# Mutating a nanobody against a DUF1508 protein

The target was a DUF1508 domain-containing protein from Actinomycetes.

Its sequence: MHFQLFADAAPGHIRWRLLSGNRREIGRSVASYADADECRVHINLMLAQLPLMTTRVVRASSSSWSWEMLLGTQLTVISGRRFDRQIRCAQALALFRELAPEAVIHPAVMPALARRGGGERVALLPARAGAVRLGRALR

The starting nanobody, numbered sequentially along the chain: DVQLVESGGGVVQPGGSLRLSCVASGYSISRLTMGWYRQAPGKEREKVAHILGFGYTNYADSAKGRFTISRDESKNTVYLQMNSLRPEDTAAYYCRALPFFSSDPYWGQGTLVTVSS

Structure prediction before any mutation:
């Protein structure tokens, strides 16, 4: 059981996810961060605030469920997958709360991945830690 | 809403020093990840330094050993002490604030630093 840092599809968008011993994703951050150090610190902030968070199991579609954690009104952690049964979703949430405090943080940042035609996975260009790209909409 | 006001920019000779200040209002910096970014003409904005939760600091390679980020929670202020300045440090310097668990940073208006002989 460990936290894995990974790049979202854009530079400077590092997120974390909690992986089980069989590498199933249990949960992930809602927010993304500019670099790995910022992301790692926010894992620790999440763990410190965990006793104050509320949880809910929500219907994600007509046939699927997901779970959420909130600090006050702020969405903080979400399930990284959908569940076909509410009870399995609730069990995954309970597992997250139980095991996240004992998980180690893997130091490597996984590159962003995209699927090629035919379903194969291909690494995108790596996210550049510390780089921030701002749109032209800034005055 | 968070408002950030930078100050302390100016013109300095190579080898000189400047201290930038960023005063935050509308939010306690104890609940923010604070940082400094810079943008030179014709270049993309880049990280200079972050000061994160529990006082952890992180620096871009170009800043290590020369720049120091710090904060004073009683003044709701973050500082960037810049020493041994070089012409390539010439840029607009921006304060950045990120509320915990948010992906949506706030930015200051910037303060200009010019290093020239």
């Amino acid at each position: 059981m460990h936290f894995q840092l990974f790049a979202d599809a854009a530079p400077g968008h590092i997120r974390w996810r909690l992986l089980s011993g069989n590498r199933r994703e249990i949960g992930r951050s809602v927010a993304s961060y500019a670099d790995a150090d910022e992301c790692r610190v926010h894992i620790n902030l999440m763990l410190a605030q965990l006793p104050l968070m509320t949880t809910r199991v929500v219907r994600a579609s007509s046939s699927s469920w997901s779970w959420e954690m909130l600090l006050g009104t702020q969405l903080t952690v979400i399930s990284g997958r959908r569940f076909d049964r509410q009870i399995r979703c609730a069990q995954a949430l309970a597992l997250f709360r139980e095991l996240a405090p004992e998980a180690v943080i893997h130091p490597a940042v996984m590159p962003a991945l995209a699927r090629r035609g035919g379903g194969e996975r291909v690494a995108l260009l790596p996210a550049r830690a510390g780089a921030v790209r701002l749109g032209r909409a800034l005055r | 809403d968070v408002q950030l006001v930078e100050s302390g920019g100016g013109v300095v000779q190579p080898g000189g020093s400047l201290r930038l200040s960023c005063v935050a209002s509308g939010y306690s910096i104890s609940r923010l990840t604070m940082g400094w970014y810079r943008q030179a003409p014709g270049k993309e904005r880049e990280k200079v330094a972050h000061i994160l939760g529990f006082g952890y600091t992180n620096y871009a390679d170009s800043a290590k050993g020369r720049f120091t980020i710090s904060r004073d929670e009683s003044k709701n202020t973050v500082y960037l002490q810049m020493n041994s300045l070089r012409p390539e440090d010439t840029a607009a310097y921006y304060c950045r604030a990120l509320p915990f668990f948010s992906s949506d940073p706030y930015w200051g208006q910037g303060t200009l630093v010019t290093v020239s002989s």

Every verdict on binding here came from a computed assessment of a predicted structure, and nothing was measured.

## Step 1: Asn58 to Ser

Let's begin in the binder's CDR2, where Asn58, which rested against the target's Asp37, became serine. The variant ranked higher and became the current lead. Ser58 stayed against Asp37 and added a hydrogen bond to it, probably because the shorter side chain placed its hydroxyl well for the carboxylate.

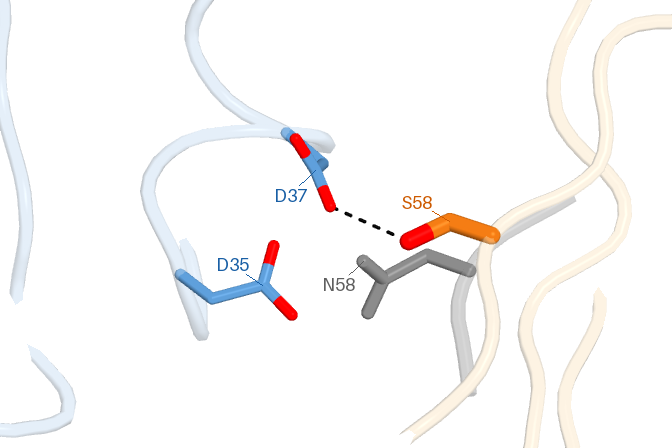
Asn58 to Ser near target Asp35 and Asp37, with the old side chain gray, the new one orange and target residues blue. Throughout, dashed lines are the polar contacts of just the one model drawn; the description keeps to bonds found in a majority of the models.

## Step 2: Phe54 to Asp

In the same loop, Phe54 lay against the target's Leu45 and Ala48. Changing it to aspartate gave a poorer predicted binder, so phenylalanine stayed. Asp54 found no lasting partner, binder Lys47 lost a salt bridge to target Asp37, and binder Leu98 left target Glu38. A carboxylate plausibly suited neither this nonpolar patch nor the acidic surface nearby.

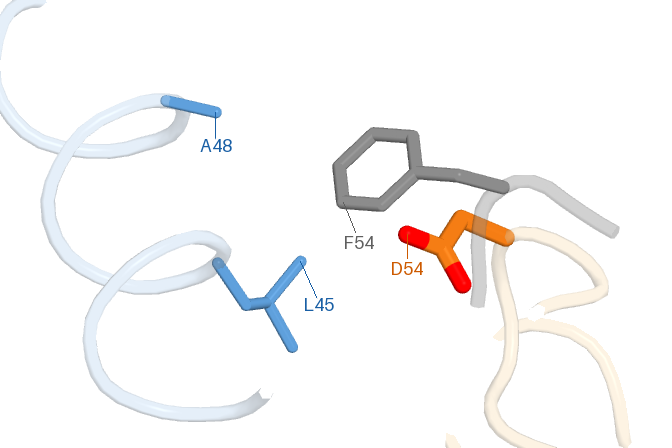
Phe54 to Asp, with target Leu45 and Ala48.

## Step 3: Thr33 to Pro, Gly53 to Asn and Phe100 to His

Next, all three loops changed. CDR1's Thr33, which grazed target Glu38 and His42, became proline. CDR2's Gly53, just brushing target Val41, became asparagine. CDR3's Phe100, seated on target Leu45, became histidine.

The combination ranked far lower and was dropped. It could not be placed reliably on the target. Proline or the loss of glycine may have strained a loop, and histidine is more polar than phenylalanine, but we cannot single out a cause.

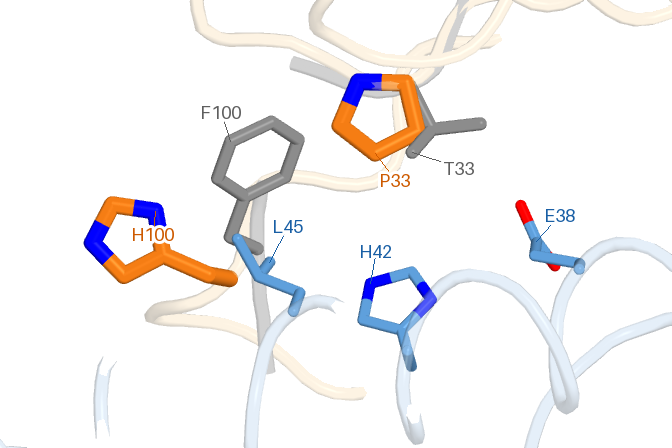
Phe100 to His and Thr33 to Pro, laid onto the earlier pose, with target Glu38, His42 and Leu45.

## Step 4: Thr33 to Ser, Leu52 to Phe and Asp104 to Arg

Here Thr33, still skimming target Glu38 and His42, became serine. Leu52 in CDR2, which touched target Val41, became phenylalanine, and Asp104 in CDR3, with no regular partner, became arginine.

This was a better predicted binder, and all three mutations entered the current lead. Ser33 hydrogen-bonded to Glu38, Phe52 covered Glu38 and Val41, and Arg104 stayed unengaged. The backbone of binder Phe101 gained a hydrogen bond to target Gln74, although Phe101 left target Met53 and binder Leu98 left Glu38. The new bonds may have helped, as may a more positive charge facing an acidic site, but this step did not separate them.

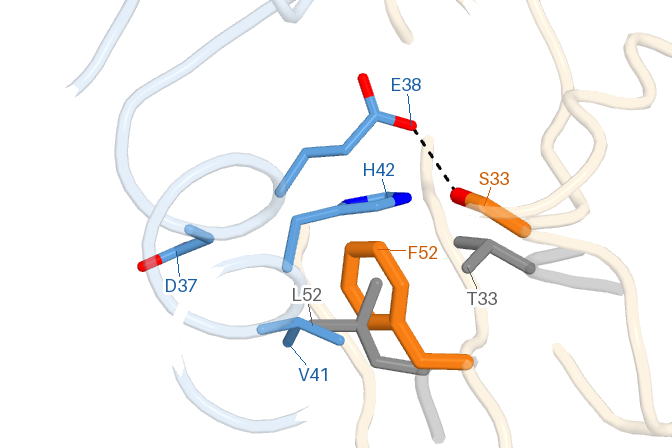
Leu52 to Phe and Thr33 to Ser, with target Asp37, Glu38, Val41 and His42.

## Step 5: Phe100 to Ile

What about exchanging one hydrophobic side chain for another? The binder's Phe100, on target Leu45, became isoleucine. The design ranked far below the current lead. Ile100 only grazed target His42 and Leu45, and two hydrogen bonds disappeared: binder Phe101 to target Gln74, and binder Ser103 to the backbone of target Ser32. The flat ring may have braced CDR3 in a way that a shorter, branched side chain could not.

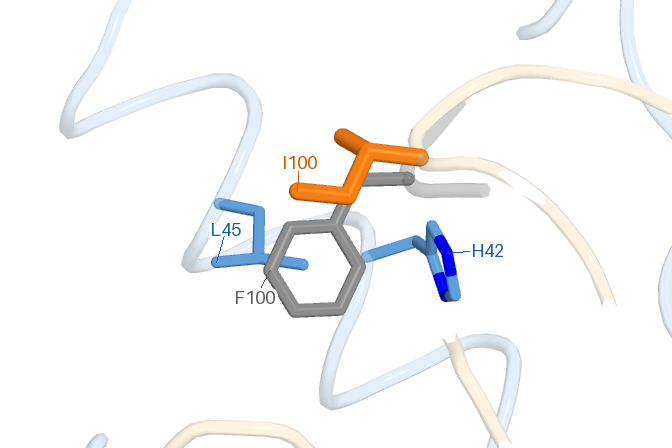
Phe100 to Ile, with target His42 and Leu45.

## Step 6: Phe52 to Trp, Arg96 to Asn and Phe101 to Leu

Phe52, on target Glu38 and Val41, grew to tryptophan. In CDR3, Arg96, salt-bridged to Glu38, became asparagine, and Phe101 became leucine. That ring had touched target Leu45, Met46, Leu71, Gln74 and Thr76.

The result was a much poorer predicted binder, and the lead stood. With no trustworthy arrangement of the complex, there were no contacts to read. Removing a charge pair and shrinking a well-surrounded ring were both plausible costs.

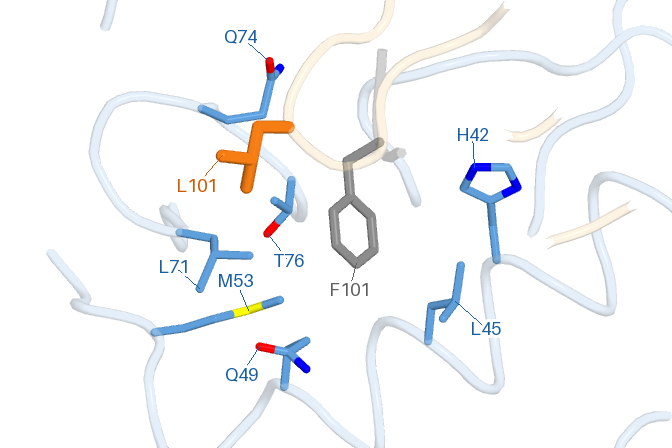
Phe101 to Leu, laid onto the earlier pose, with target residues including Leu45, Leu71, Gln74 and Thr76.

## Step 7: Ser33 to Tyr, Phe100 to His and Phe101 to Leu

Now the binder's Ser33, hydrogen-bonded to target Glu38, became tyrosine. Phe100, on target Leu45, became histidine, and Phe101, reaching from Leu45 across to target Thr76, became leucine. This set ranked far lower and was discarded. Its position on the target was uncertain, so crowding by tyrosine and the loss of both phenylalanines remained only candidate explanations.

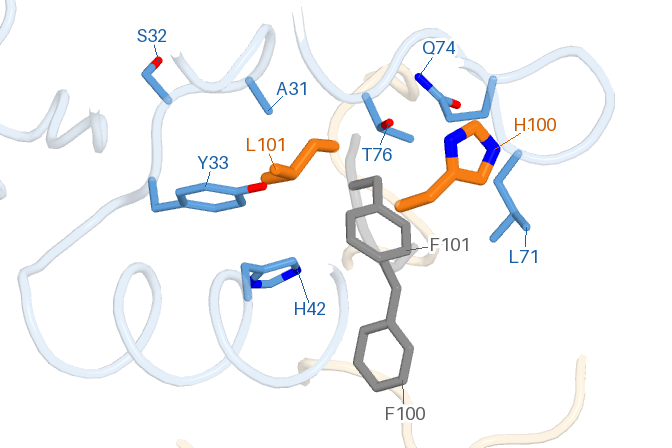
Phe101 to Leu and Phe100 to His, laid onto the earlier pose, with target residues including Tyr33, His42, Leu71 and Gln74.

## Step 8: Phe54 to Asp

In the current lead, Phe54 no longer held any consistent contact with the target, and in this setting it again became aspartate. The variant ranked far lower, so the ring remained. Asp54 had no steady partner either, which means the contacts did not explain the drop. Longer-range repulsion from the target's acidic residues would fit both this step and step 2.

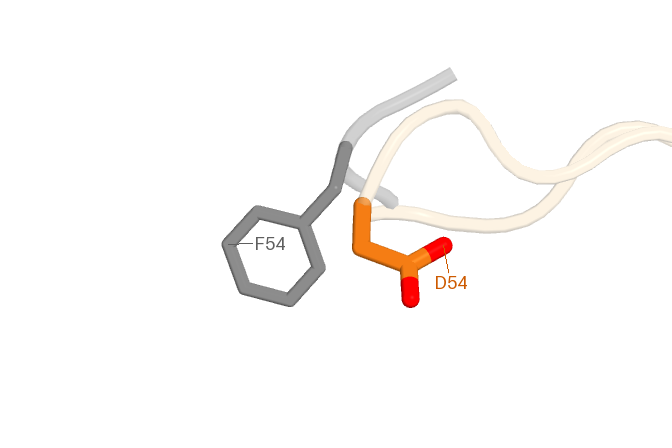
Phe54 to Asp, with the old binder laid onto the new pose and no target residue close enough to draw.

## Step 9: Phe52 to Trp

This time the binder's Phe52, lying over target Glu38 and Val41, became tryptophan alone. That made a poorer predicted binder, which was set aside. Trp52 touched the same two residues, so the larger ring brought no new partner and may simply have been harder to accommodate.

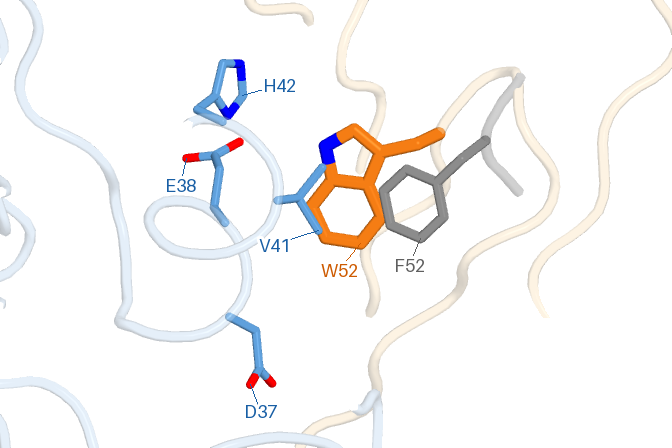
Phe52 to Trp, with target Asp37, Glu38, Val41 and His42.

## Step 10: Phe101 to Leu

Recall that the binder's Phe101 spanned target Leu45 and Met46 on a helix and Leu71, Gln74 and Thr76 on strands. With leucine there as the only mutation, the design ranked far lower, and the lead was unchanged.

Leu101 kept Leu45, Met46 and Thr76 and picked up target Gln49, but lost Leu71 and Gln74, including the hydrogen bond. Binder Ser103 also let go of target Ser32. Leucine apparently lacked the reach to bridge this surface, which may have contributed in steps 6 and 7.

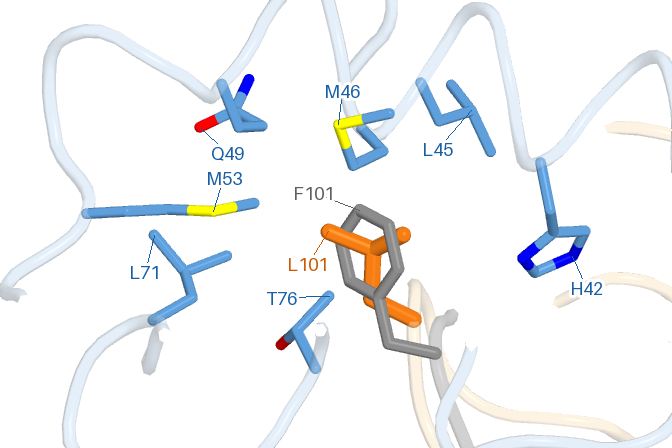
Phe101 to Leu, with target residues including Leu45, Met46, Gln49, Leu71 and Thr76.

## Step 11: Tyr56 to Phe

Back in CDR2, Tyr56 leaned on target Val41, and mutation to phenylalanine removed its hydroxyl. The ranking was essentially unchanged, and the current lead kept tyrosine. Phe56 still met Val41, suggesting that the hydroxyl added little.

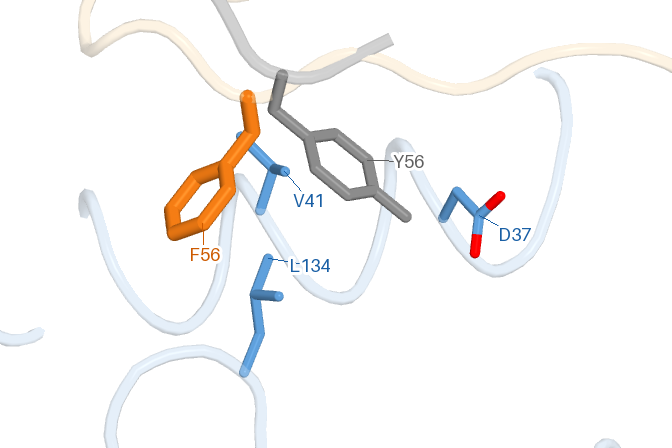
Tyr56 to Phe, with target Asp37, Val41 and Leu134.

## Step 12: His50 to Arg

His50, also in CDR2, made only glancing contact with target Ala34, Asp35 and Glu38. With arginine in its place, the design ranked lower and was not kept.

Yet Arg50 formed salt bridges with target Asp35, Asp37 and Glu38, while binder Leu98 regained Glu38 and Phe101 regained target Met53. In exchange, binder Ser33 lost its hydrogen bond to Glu38, and framework Lys47 its salt bridge to Asp35. Arginine perhaps competed for partners that were already served, and burying charges also carries the cost of stripping away their water.

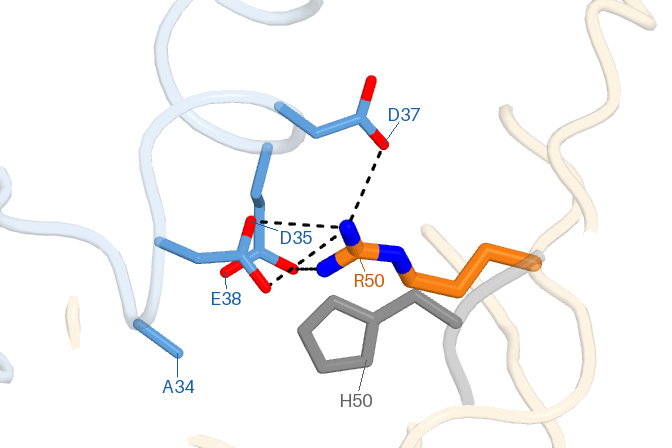
His50 to Arg, with target Ala34, Asp35, Asp37 and Glu38.

## Step 13: Ser103 to Tyr

In CDR3, Ser103 sat against target Ala31 and hydrogen-bonded to the backbone of Ser32. Tyrosine here produced a much poorer predicted binder, so serine stayed. No dependable binding geometry emerged. A small hydroxyl can tuck against a backbone, where a bulky ring probably had no room.

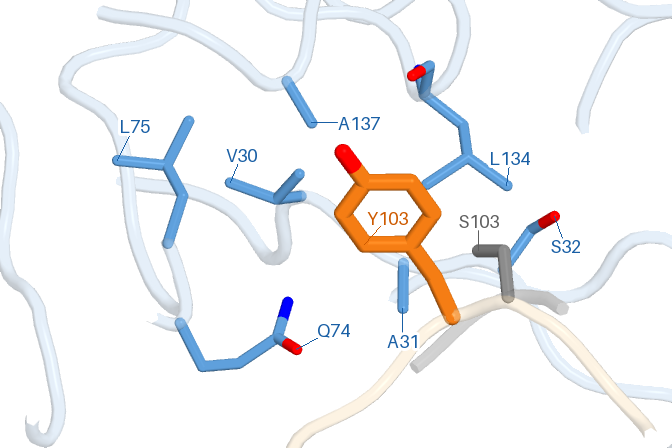
Ser103 to Tyr, laid onto the earlier pose, with target residues including Val30, Ala31, Ser32 and Gln74.

## Step 14: Phe52 to Leu

The binder's Phe52, still on target Glu38 and Val41, went back to leucine. This design ranked higher and took over as the current lead.

Leu52 touched both residues and target Asp37 as well. Binder Phe54 reached target Asn44 and binder Tyr56 reached Asp37, although binder Ser33 and Ser58 lost their hydrogen bonds. Leucine thus outranked phenylalanine, which outranked tryptophan, as if less bulk let CDR2 settle against the helix. The gain in step 4 therefore probably came from Ser33, Arg104 or both.

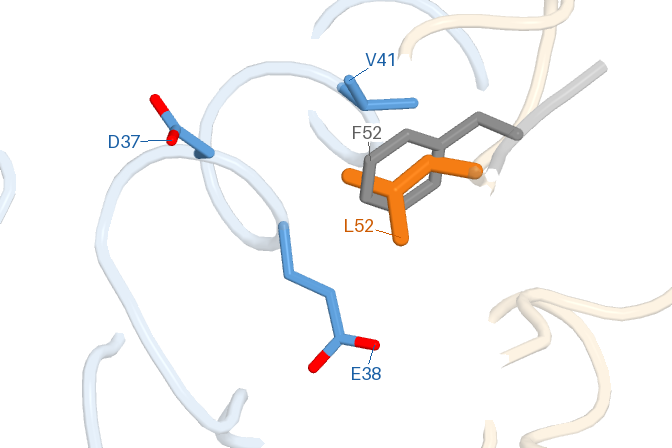
Phe52 to Leu, with target Asp37, Glu38 and Val41.

## Step 15: Leu52 to Phe, Phe54 to Asp and Pro105 to Glu

Leu52, against target Asp37, Glu38 and Val41, became phenylalanine. Phe54, on target Asn44 and Leu45, became aspartate, and CDR3's Pro105, without a lasting contact, became glutamate.

The variant ranked far lower and was dropped, with no clear placement on the target. The first two mutations had each been unfavorable in single comparisons and likely contributed, while the effect of Glu105 was never isolated.

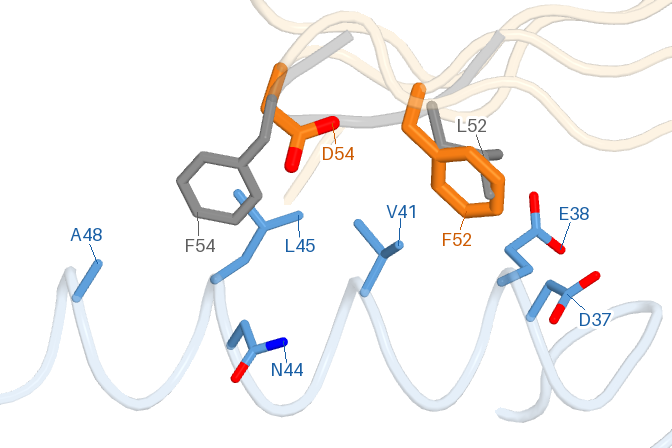
Leu52 to Phe and Phe54 to Asp, laid onto the earlier pose, with target residues including Glu38, Val41, Asn44 and Leu45.

## Thr33 to Ser, Asn58 to Ser and Asp104 to Arg together

The best design overall came from step 14 and carried these three mutations. It ranked far higher than the start, though its predicted interface was only moderately confident.

Its sequence: DVQLVESGGGVVQPGGSLRLSCVASGYSISRLSMGWYRQAPGKEREKVAHILGFGYTSYADSAKGRFTISRDESKNTVYLQMNSLRPEDTAAYYCRALPFFSSRPYWGQGTLVTVSS

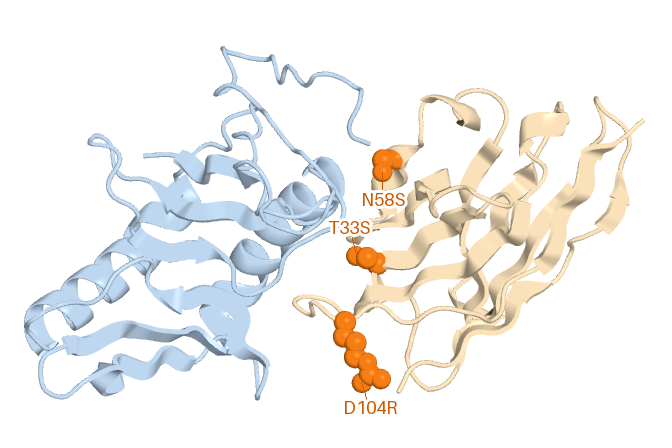
The whole final complex, with the target pale blue, the binder pale orange and side chains that differ from the start as orange spheres.

So what did this target want from a binder? In CDR3, the predictions favored phenylalanines at 100 and 101, covering target Leu45 and reaching toward Leu71 and Thr76, with a small serine at 103. In CDR2, they favored leucine at 52 against target Val41, phenylalanine at 54 and serine at 58, and accepted either tyrosine or phenylalanine at 56. Ser33 and Arg104 were favored as a pair. Binder Lys47 and Arg96 formed salt bridges with target Asp35 and Glu38, and binder Leu98 lay on target Tyr33, though none was tested alone.

The predictions argued against aspartate at 54, aromatic bulk at 52 or 103, and aliphatic substitutes at 100 or 101. They also disfavored arginine at 50, even with its added salt bridges.